Student: The target is translation initiation factor 1A from the Asgard group: MSPRRKDSSETETFRVRTPRRQDGEIFGIIIQMLGHDRVRVRCEDEEIRVGRIPGRMKKRVWMRVGDTVLVVPWAFQSDEKCDVVWRYRNNEIEWLKSRGILKMF

The starting antibody Fv, numbered sequentially along each chain, is: VH: QVQLVQSGAEVKKPGSSVKVSCKASGYTFDRSTINWVRQAPGQGLEWMGRIIIRYEIIDYNGKFKGRVTITADKSTSTAYMELSSLRSEDTAVYYCARSLLLEAELDYWGQGTLVTVSS VL: DIVMTQTPLSLPVTPGEPASISCRSSKSLVSKKGKTYLYWYLQKPGQSPQLLIYQASNRASGVPDRFSGSGSGTDFTLKISRVEAEDVGVYYCAQLTQELITFGGGTKVEIK

Folding the sequences together gives this model.
């Protein structure tokens, strides 16, 4: 796990999306594919939710069991339902762990 | 001060389309959901659909059978609702209404836009 | 779809008297953690709807304490302890979710 150097000379496009906690964004791990654009997600707040994969994500991202995702609980049934809004790549997961932003859950 | 300001009244012929705008101010636009609700003369409220601004997740009331298109422009803090293949029964006041992300309630409403469909 | 049924359709009241409006949903509006997703709106004559009560029983900002909401599951009530002239208008209950939002048919409160 490598620390990131901060300076203005970096032109890298590597940016890791972090949860906007004030807006309810939380980490989750896909534990089951349910079909019909649905997944079961174990979330860092200890809730297990059915996650909806929005059409825009489905066209761009292939999801599988074990993937680390960013979810937003629904306004109704917020302990049972969420939307999947991001899927992390392995290098992004390593970055998040190195910064203490993502912890084991 | 939260405000939702809608575009002005429109008179349309059957078979045409209308696009109503809803400009938000006084808060962070992408921390909200914009809902569209209509009210025919003398009638109650009917939800048409919504857009979750940050994620551009759109949910439609299936009663409109794909005639409604909801969009938003984050750079101008404006949501849009387009209703196509207009019929006389689409004559109504069209409202936009906000909910905060993760909140269900429609806490601020636009002033309404009267759309009249007549030949 | 969740059907919302309001009664009465029309409610003439004398100022200073109490008023009560009933709302019934076709399905429970309570989440497994006990939150109730039932909302009340008032549309005064010539105005846009305004939020009165959220989550069945909580008054929105600026709503006088003469308004109270109660109920659970499928049966809900809005009460006005002492009706004032400014309370006239159409009251709507609603269930609001990310998938589907439905309103009751409305209750017109007017001074007799």
């Amino acid at each position: 796990m490598s620390p990131r150097r901060k300076d203005s000379s970096e032109t890298e496009t590597f940016r890791v999306r972090t949860p906007r906690r004030q807006d309810g964004e939380i980490f989750g791990i896909i534990i089951q594919m349910l079909g019909h654009d649905r997944v079961r997600v174990r979330c860092e707040d200890e809730e297990i939710r059915v996650g909806r994969i929005p059409g825009r994500m489905k066209k761009r991202v292939w999801m599988r069991v074990g993937d680390t995702v960013l979810v937003v609980p629904w306004a109704f049934q917020s302990d049972e339902k969420c939307d999947v809004v991001w899927r992390y790549r392995n290098n992004e997961i390593e970055w998040l762990k190195s910064r203490g932003i993502l912890k084991m859950f | 001060q939260v405000q939702l300001v809608q575009s002005g009244a429109e008179v349309k012929k059957p078979g045409s389309s209308v696009k109503v705008s809803c400009k938000a101010s006084g808060y962070t636009f992408d921390r909200s959901t914009i809902n569209w609700v209509r009210q025919a003369p003398g009638q109650g409220l009917e939800w048409m659909g919504r857009i979750i601004i940050r994620y551009e997740i759109i949910d439609y009331n299936g009663k409109f059978k794909g005639r409604v298109t909801i969009t938003a422009d984050k750079s101008t803090s404006t949501a849009y609702m387009e209703l196509s293949s207009l019929r006389s029964e689409d004559t109504a006041v069209y409202y936009c209404a906000r909910s905060l992300l993760l909140e269900a309630e429609l806490d601020y409403w636009g002033q309404g836009t009267l759309v009249t469909v007549s030949s | 779809d969740i059907v919302m049924t309001q009664t009465p359709l029309s409610l003439p009241v004398t100022p200073g008297e109490p008023a009560s409006i009933s709302c019934r949903s076709s399905k429970s509006l309570v989440s497994k953690k006990g939150k109730t997703y039932l909302y009340w709106y008032l549309q005064k004559p010539g105005q846009s709807p305004q939020l009165l009560i959220y989550q069945a029983s909580n008054r929105a900002s600026g709503v006088p304490d003469r308004f109270s909401g109660s109920g659970s599951g499928t049966d809900f009530t809005l009460k006005i302890s002492r009706v004032e002239a400014e309370d006239v208008g159409v009251y709507y209950c609603a269930q609001l979710t990310q998938e589907l939002i439905t309103f009751g048919g409305g209750t017109k409160v007017e001074i007799k």

Tutor: All the structures and outcomes we discuss are model predictions, not laboratory measurements.

Student: What happens on mutating light-chain glutamate 99 to arginine?

Tutor: Predicted affinity decreases. Both side chains rest against target Trp74 from CDR-L3. Arginine adds a salt bridge to target Asp83 but sits near target Arg52, and light-chain Gln98 loses its hydrogen bond to Trp74. Repulsion and that loss may outweigh the new bridge, so the starting design remains the parent sequence.

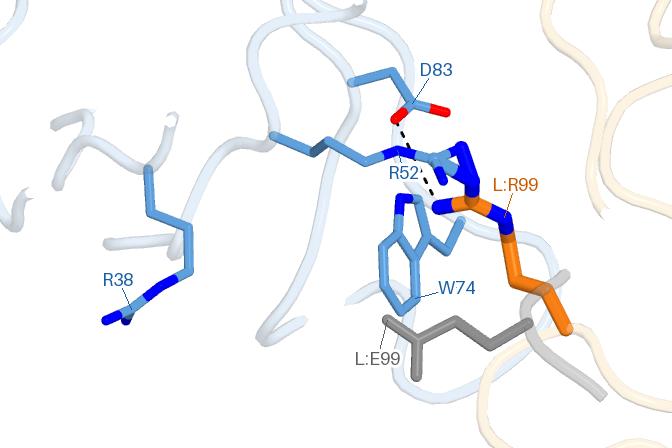
Light-chain glutamate 99 (old, gray) to arginine (new, orange), with target Arg52, Trp74 and Asp83 in blue. These views use one predicted model apiece and draw its polar contacts as dashes; the text counts only contacts that most of the models share.

Student: How about heavy-chain leucine 101 to phenylalanine, together with leucine 102 to serine?

Tutor: This variant also lowers predicted affinity. In CDR-H3, Phe101 keeps its contact with target Asp23 and reaches Val72. But where Leu102 covers target Asp23, Gly24 and Pro73, serine only grazes Asp23 and Ala75. Lost coverage is a plausible cause, though the two mutations cannot be separated.

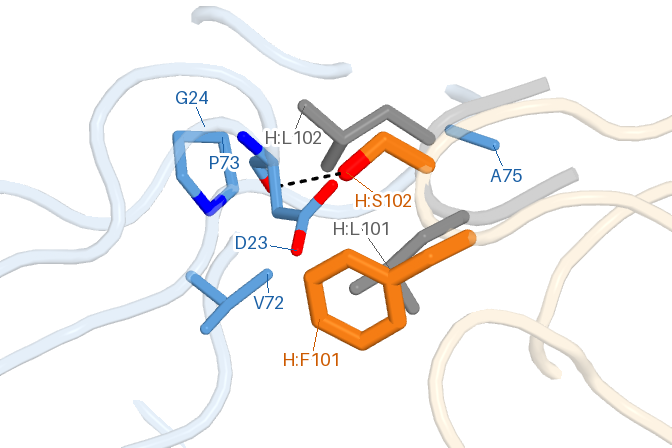
Heavy-chain leucine 101 to phenylalanine and leucine 102 to serine, with target Asp23, Gly24, Val72 and Pro73.

Student: And light-chain glutamate 99 to leucine?

Tutor: Predicted affinity increases. Leucine keeps the contact with target Trp74 and adds Phe76, and a nonpolar side chain probably suits these aromatic rings better than a charged one. Nearby, light-chain Thr97 trades its Phe76 contact for a backbone hydrogen bond to target Gln77, while light-chain Tyr37 lets go of target Ala75. This variant becomes the parent sequence.

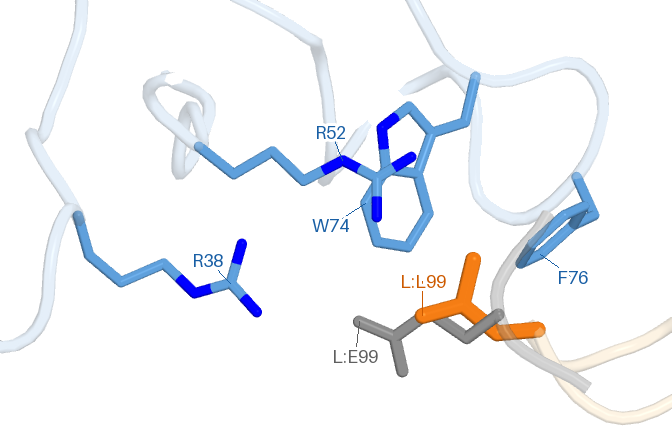
Light-chain glutamate 99 to leucine, with target Trp74 and Phe76.

Student: What about light-chain lysine 33 to arginine, with leucine 99 to lysine?

Tutor: The pair decreases predicted affinity. Arg33, in CDR-L1, keeps the salt bridge to target Glu47 and adds one to Asp79, but lies near target Arg49. Lys99 touches target Trp74 without Phe76, and light-chain Thr97 and Tyr37 revert to their earlier contacts. That fits a preference for a nonpolar residue at 99, although Arg33 may contribute. Leu99 stays.

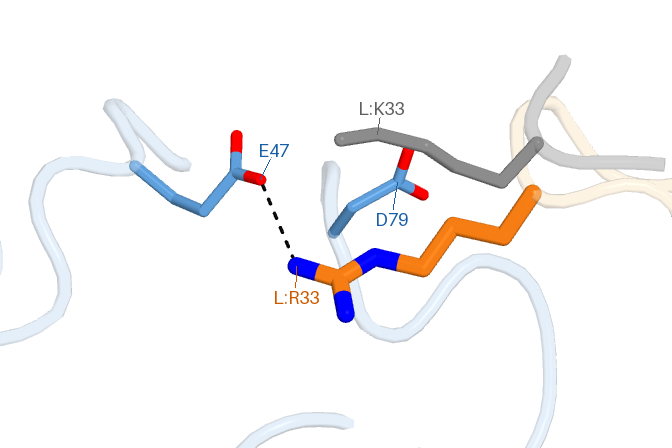
Light-chain lysine 33 to arginine, with target Glu47 and Asp79.

Student: What does light-chain leucine 96 to histidine do?

Tutor: Predicted affinity is essentially unchanged. Leucine only brushes target Phe76, whereas histidine lies against it. Elsewhere, heavy-chain Arg50 comes near the like-charged target Arg52. The added ring contact brings no evident net benefit, and the parent sequence is kept.

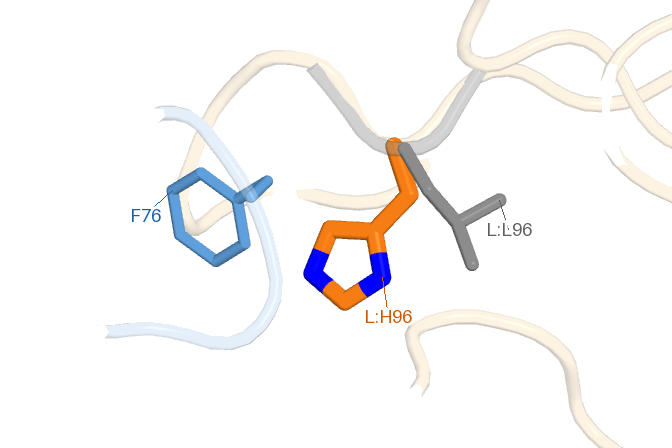
Light-chain leucine 96 to histidine, with target Phe76.

Student: Next is heavy-chain aspartate 30 to glutamate, with arginine 31 to aspartate.

Tutor: Predicted affinity decreases sharply. In the parent's CDR-H1, Asp30 forms a salt bridge with target Arg20, and Arg31 with target Asp23. Glu30 finds no stable partner, while Asp31 puts a negative charge beside Asp23. The backbone hydrogen bond from light-chain Thr97 also goes. Turning attraction into repulsion probably hurts, but this variant isolates neither mutation.

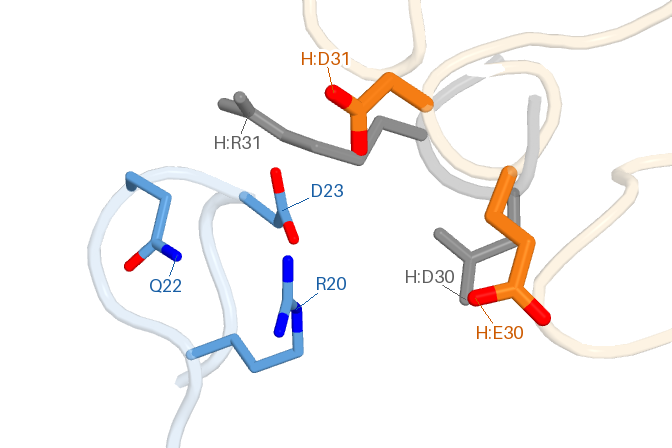
Heavy-chain aspartate 30 to glutamate and arginine 31 to aspartate, with target Arg20, Gln22 and Asp23.

Student: And heavy-chain glutamate 56 to glutamine?

Tutor: There is little change in predicted affinity. This CDR-H2 glutamate forms a salt bridge with Arg56, in a target helix, and neutral glutamine still rests against that arginine. The charge seems dispensable, but with nothing gained, Glu56 stays.

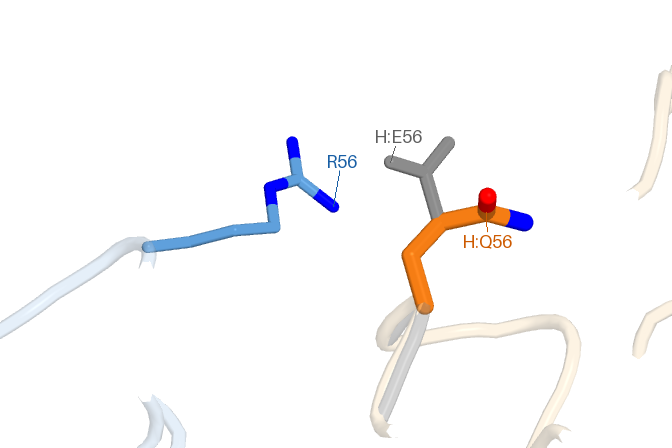
Heavy-chain glutamate 56 to glutamine, with target Arg56.

Student: What about heavy-chain aspartate 59 to leucine?

Tutor: It causes a large decrease in predicted affinity. Asp59, also in CDR-H2, pairs with Arg52 on a target strand, a charge that leucine cannot balance. The variant has no reliably predicted binding arrangement, so its contacts are unknown. Still, this is a lone mutation, which suggests that the salt bridge is an anchor.

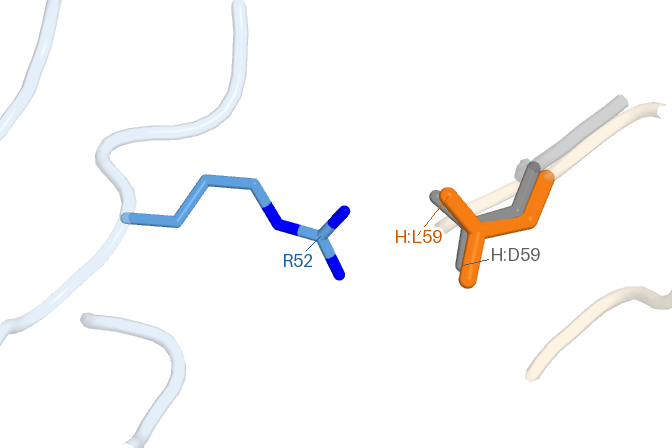
Heavy-chain aspartate 59 to leucine, with target Arg52.

Student: How does heavy-chain aspartate 30 to asparagine fare?

Tutor: Predicted affinity holds about level, and the parent sequence stays. Asparagine loses the salt bridge to target Arg20 and makes no lasting contact, and a bridge from light-chain Lys32 to target Glu80 disappears too. The Arg20 pairing therefore looks optional, which points toward position 31 as the likelier cause of the earlier CDR-H1 drop.

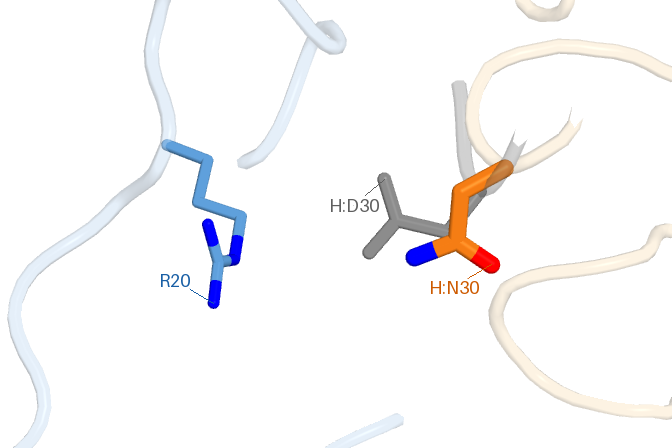
Heavy-chain aspartate 30 to asparagine, with target Arg20.

Student: What about heavy-chain leucine 102 to lysine, with light-chain threonine 97 to serine?

Tutor: Together they increase predicted affinity, giving a new parent sequence. Lys102 lies against target Asp23 and Gly24 as leucine does, and Ser97 keeps the backbone hydrogen bond to target Gln77, so the contacts do not explain the gain. A long, positive side chain may suit the acidic surroundings of Asp23, but no salt bridge appears, and neither mutation can take sole credit.

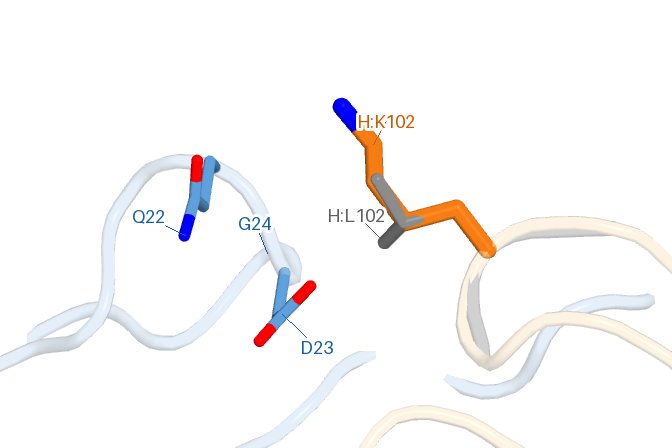
Heavy-chain leucine 102 to lysine, with target Gln22, Asp23 and Gly24.

Student: And light-chain glutamine 98 to tryptophan?

Tutor: Predicted affinity goes down, so Gln98 stays. Glutamine skims target Phe76 and Gln77, and tryptophan skims only Phe76. Such faint contacts explain little, though the bulky ring may fit poorly in CDR-L3.

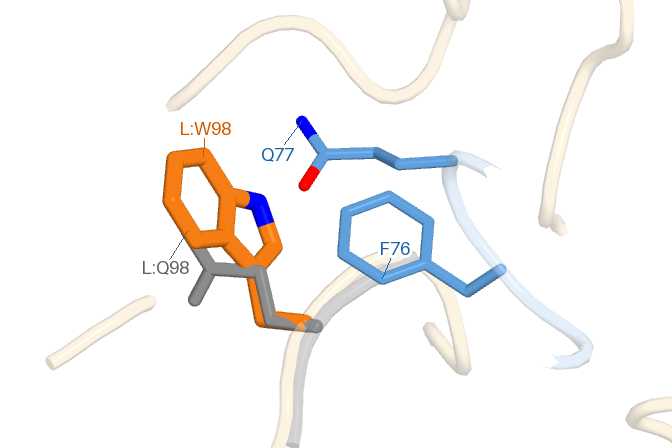
Light-chain glutamine 98 to tryptophan, with target Phe76 and Gln77.

Student: What follows from heavy-chain arginine 31 to tyrosine, with light-chain serine 97 to valine?

Tutor: A steep decrease in predicted affinity. Arg31 lies against target Gln22 and forms a salt bridge with Asp23, whereas tyrosine hardly reaches Arg20 and Asp23. Val97 loses the backbone hydrogen bond to target Gln77. Both variants that replace Arg31 fall heavily, but both also lose that hydrogen bond, so the cause remains uncertain.

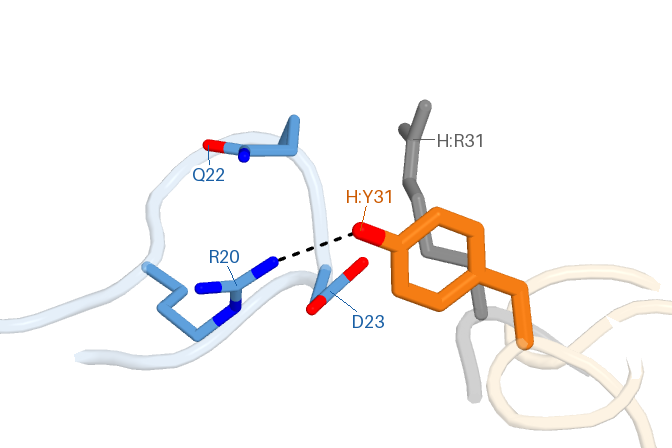
Heavy-chain arginine 31 to tyrosine, with target Arg20, Gln22 and Asp23.

Student: How about heavy-chain glutamate 103 to phenylalanine?

Tutor: Predicted affinity hardly moves. Either side chain makes only glancing contact with target Ala75, so this CDR-H3 position seems peripheral. Heavy-chain Tyr55 gains a backbone hydrogen bond to target Arg56 without evident benefit, and Glu103 is retained.

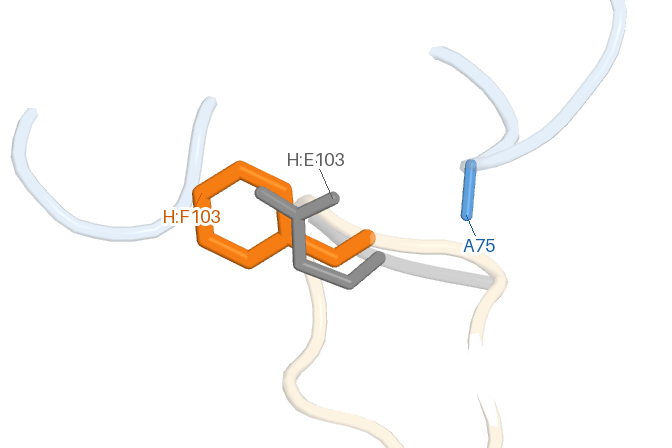
Heavy-chain glutamate 103 to phenylalanine, with target Ala75.

Student: And light-chain serine 97 to glycine?

Tutor: That leaves predicted affinity about the same. Glycine keeps the backbone hydrogen bond to target Gln77, so the serine side chain appears to add little. The parent sequence keeps Ser97.

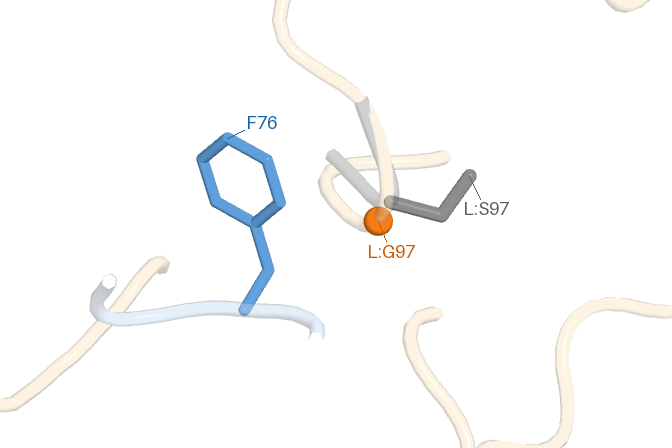
Light-chain serine 97 to glycine, with target Phe76.

Student: What about heavy-chain tyrosine 55 to proline, with light-chain lysine 33 to tyrosine?

Tutor: Predicted affinity decreases greatly. In the parent, Tyr55 hydrogen-bonds to target Glu25 and rests on the strand residues Val72 and Val85, while Lys33 forms a salt bridge with target Glu47. Proline lacks the aromatic ring and hydroxyl and may distort CDR-H2, and Tyr33 lacks the positive charge. The complex cannot be modelled with confidence, and either mutation could be responsible.

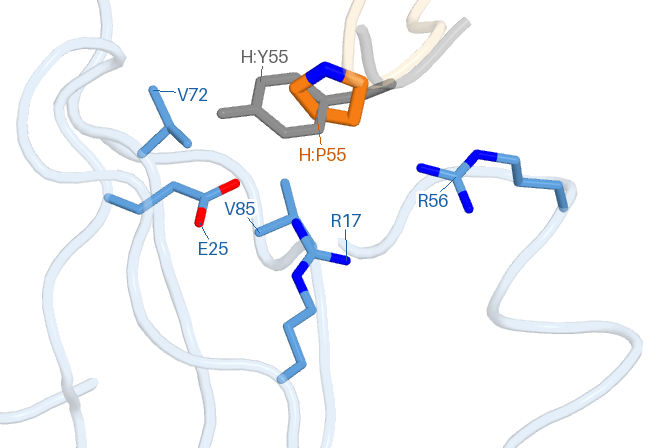
Heavy-chain tyrosine 55 to proline, with target Glu25, Val72 and Val85.

Student: Which design is best overall?

Tutor: The one carrying light-chain glutamate 99 to leucine, light-chain threonine 97 to serine and heavy-chain leucine 102 to lysine. Its predicted affinity is far higher than the starting design's, and its interface is confidently modelled.

Its sequence is: VH: QVQLVQSGAEVKKPGSSVKVSCKASGYTFDRSTINWVRQAPGQGLEWMGRIIIRYEIIDYNGKFKGRVTITADKSTSTAYMELSSLRSEDTAVYYCARSLLKEAELDYWGQGTLVTVSS VL: DIVMTQTPLSLPVTPGEPASISCRSSKSLVSKKGKTYLYWYLQKPGQSPQLLIYQASNRASGVPDRFSGSGSGTDFTLKISRVEAEDVGVYYCAQLSQLLITFGGGTKVEIK

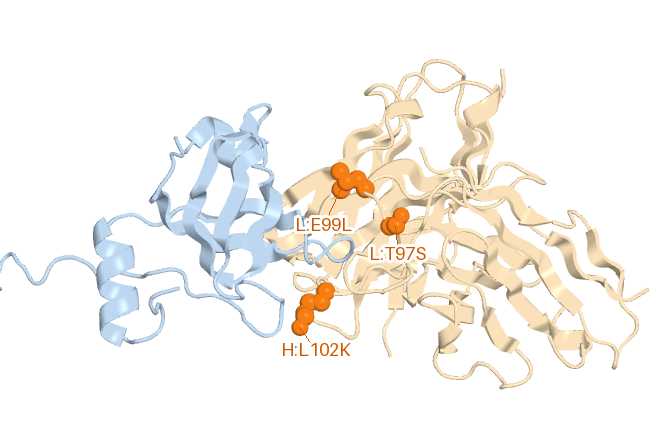
The final complex, with the target in pale blue, the binder in pale orange and the side chains that differ from the start as orange spheres.

Student: So what does this target want from a binder?

Tutor: The predictions favor nonpolar leucine at light-chain 99 against target Trp74 and Phe76, with serine or glycine at light-chain 97 keeping a backbone hydrogen bond to target Gln77. They also favor heavy-chain Asp59 opposite target Arg52.

Around target Asp23 and Glu25, the best design places heavy-chain Arg31, Arg54 and Lys102. Heavy-chain Tyr55 bridges target Glu25 and the nearby valines, and light-chain Lys33 pairs with target Glu47. These are worth keeping, though none is tested alone. Heavy-chain 30, 56 and 103 and light-chain 96 tolerate at least some change.

The predictions disfavor a charge at light-chain 99, tryptophan at light-chain 98 and leucine at heavy-chain 59. On the evidence of paired mutations only, they also argue against replacing heavy-chain Arg31, shrinking heavy-chain 102 to serine, or putting proline at heavy-chain 55.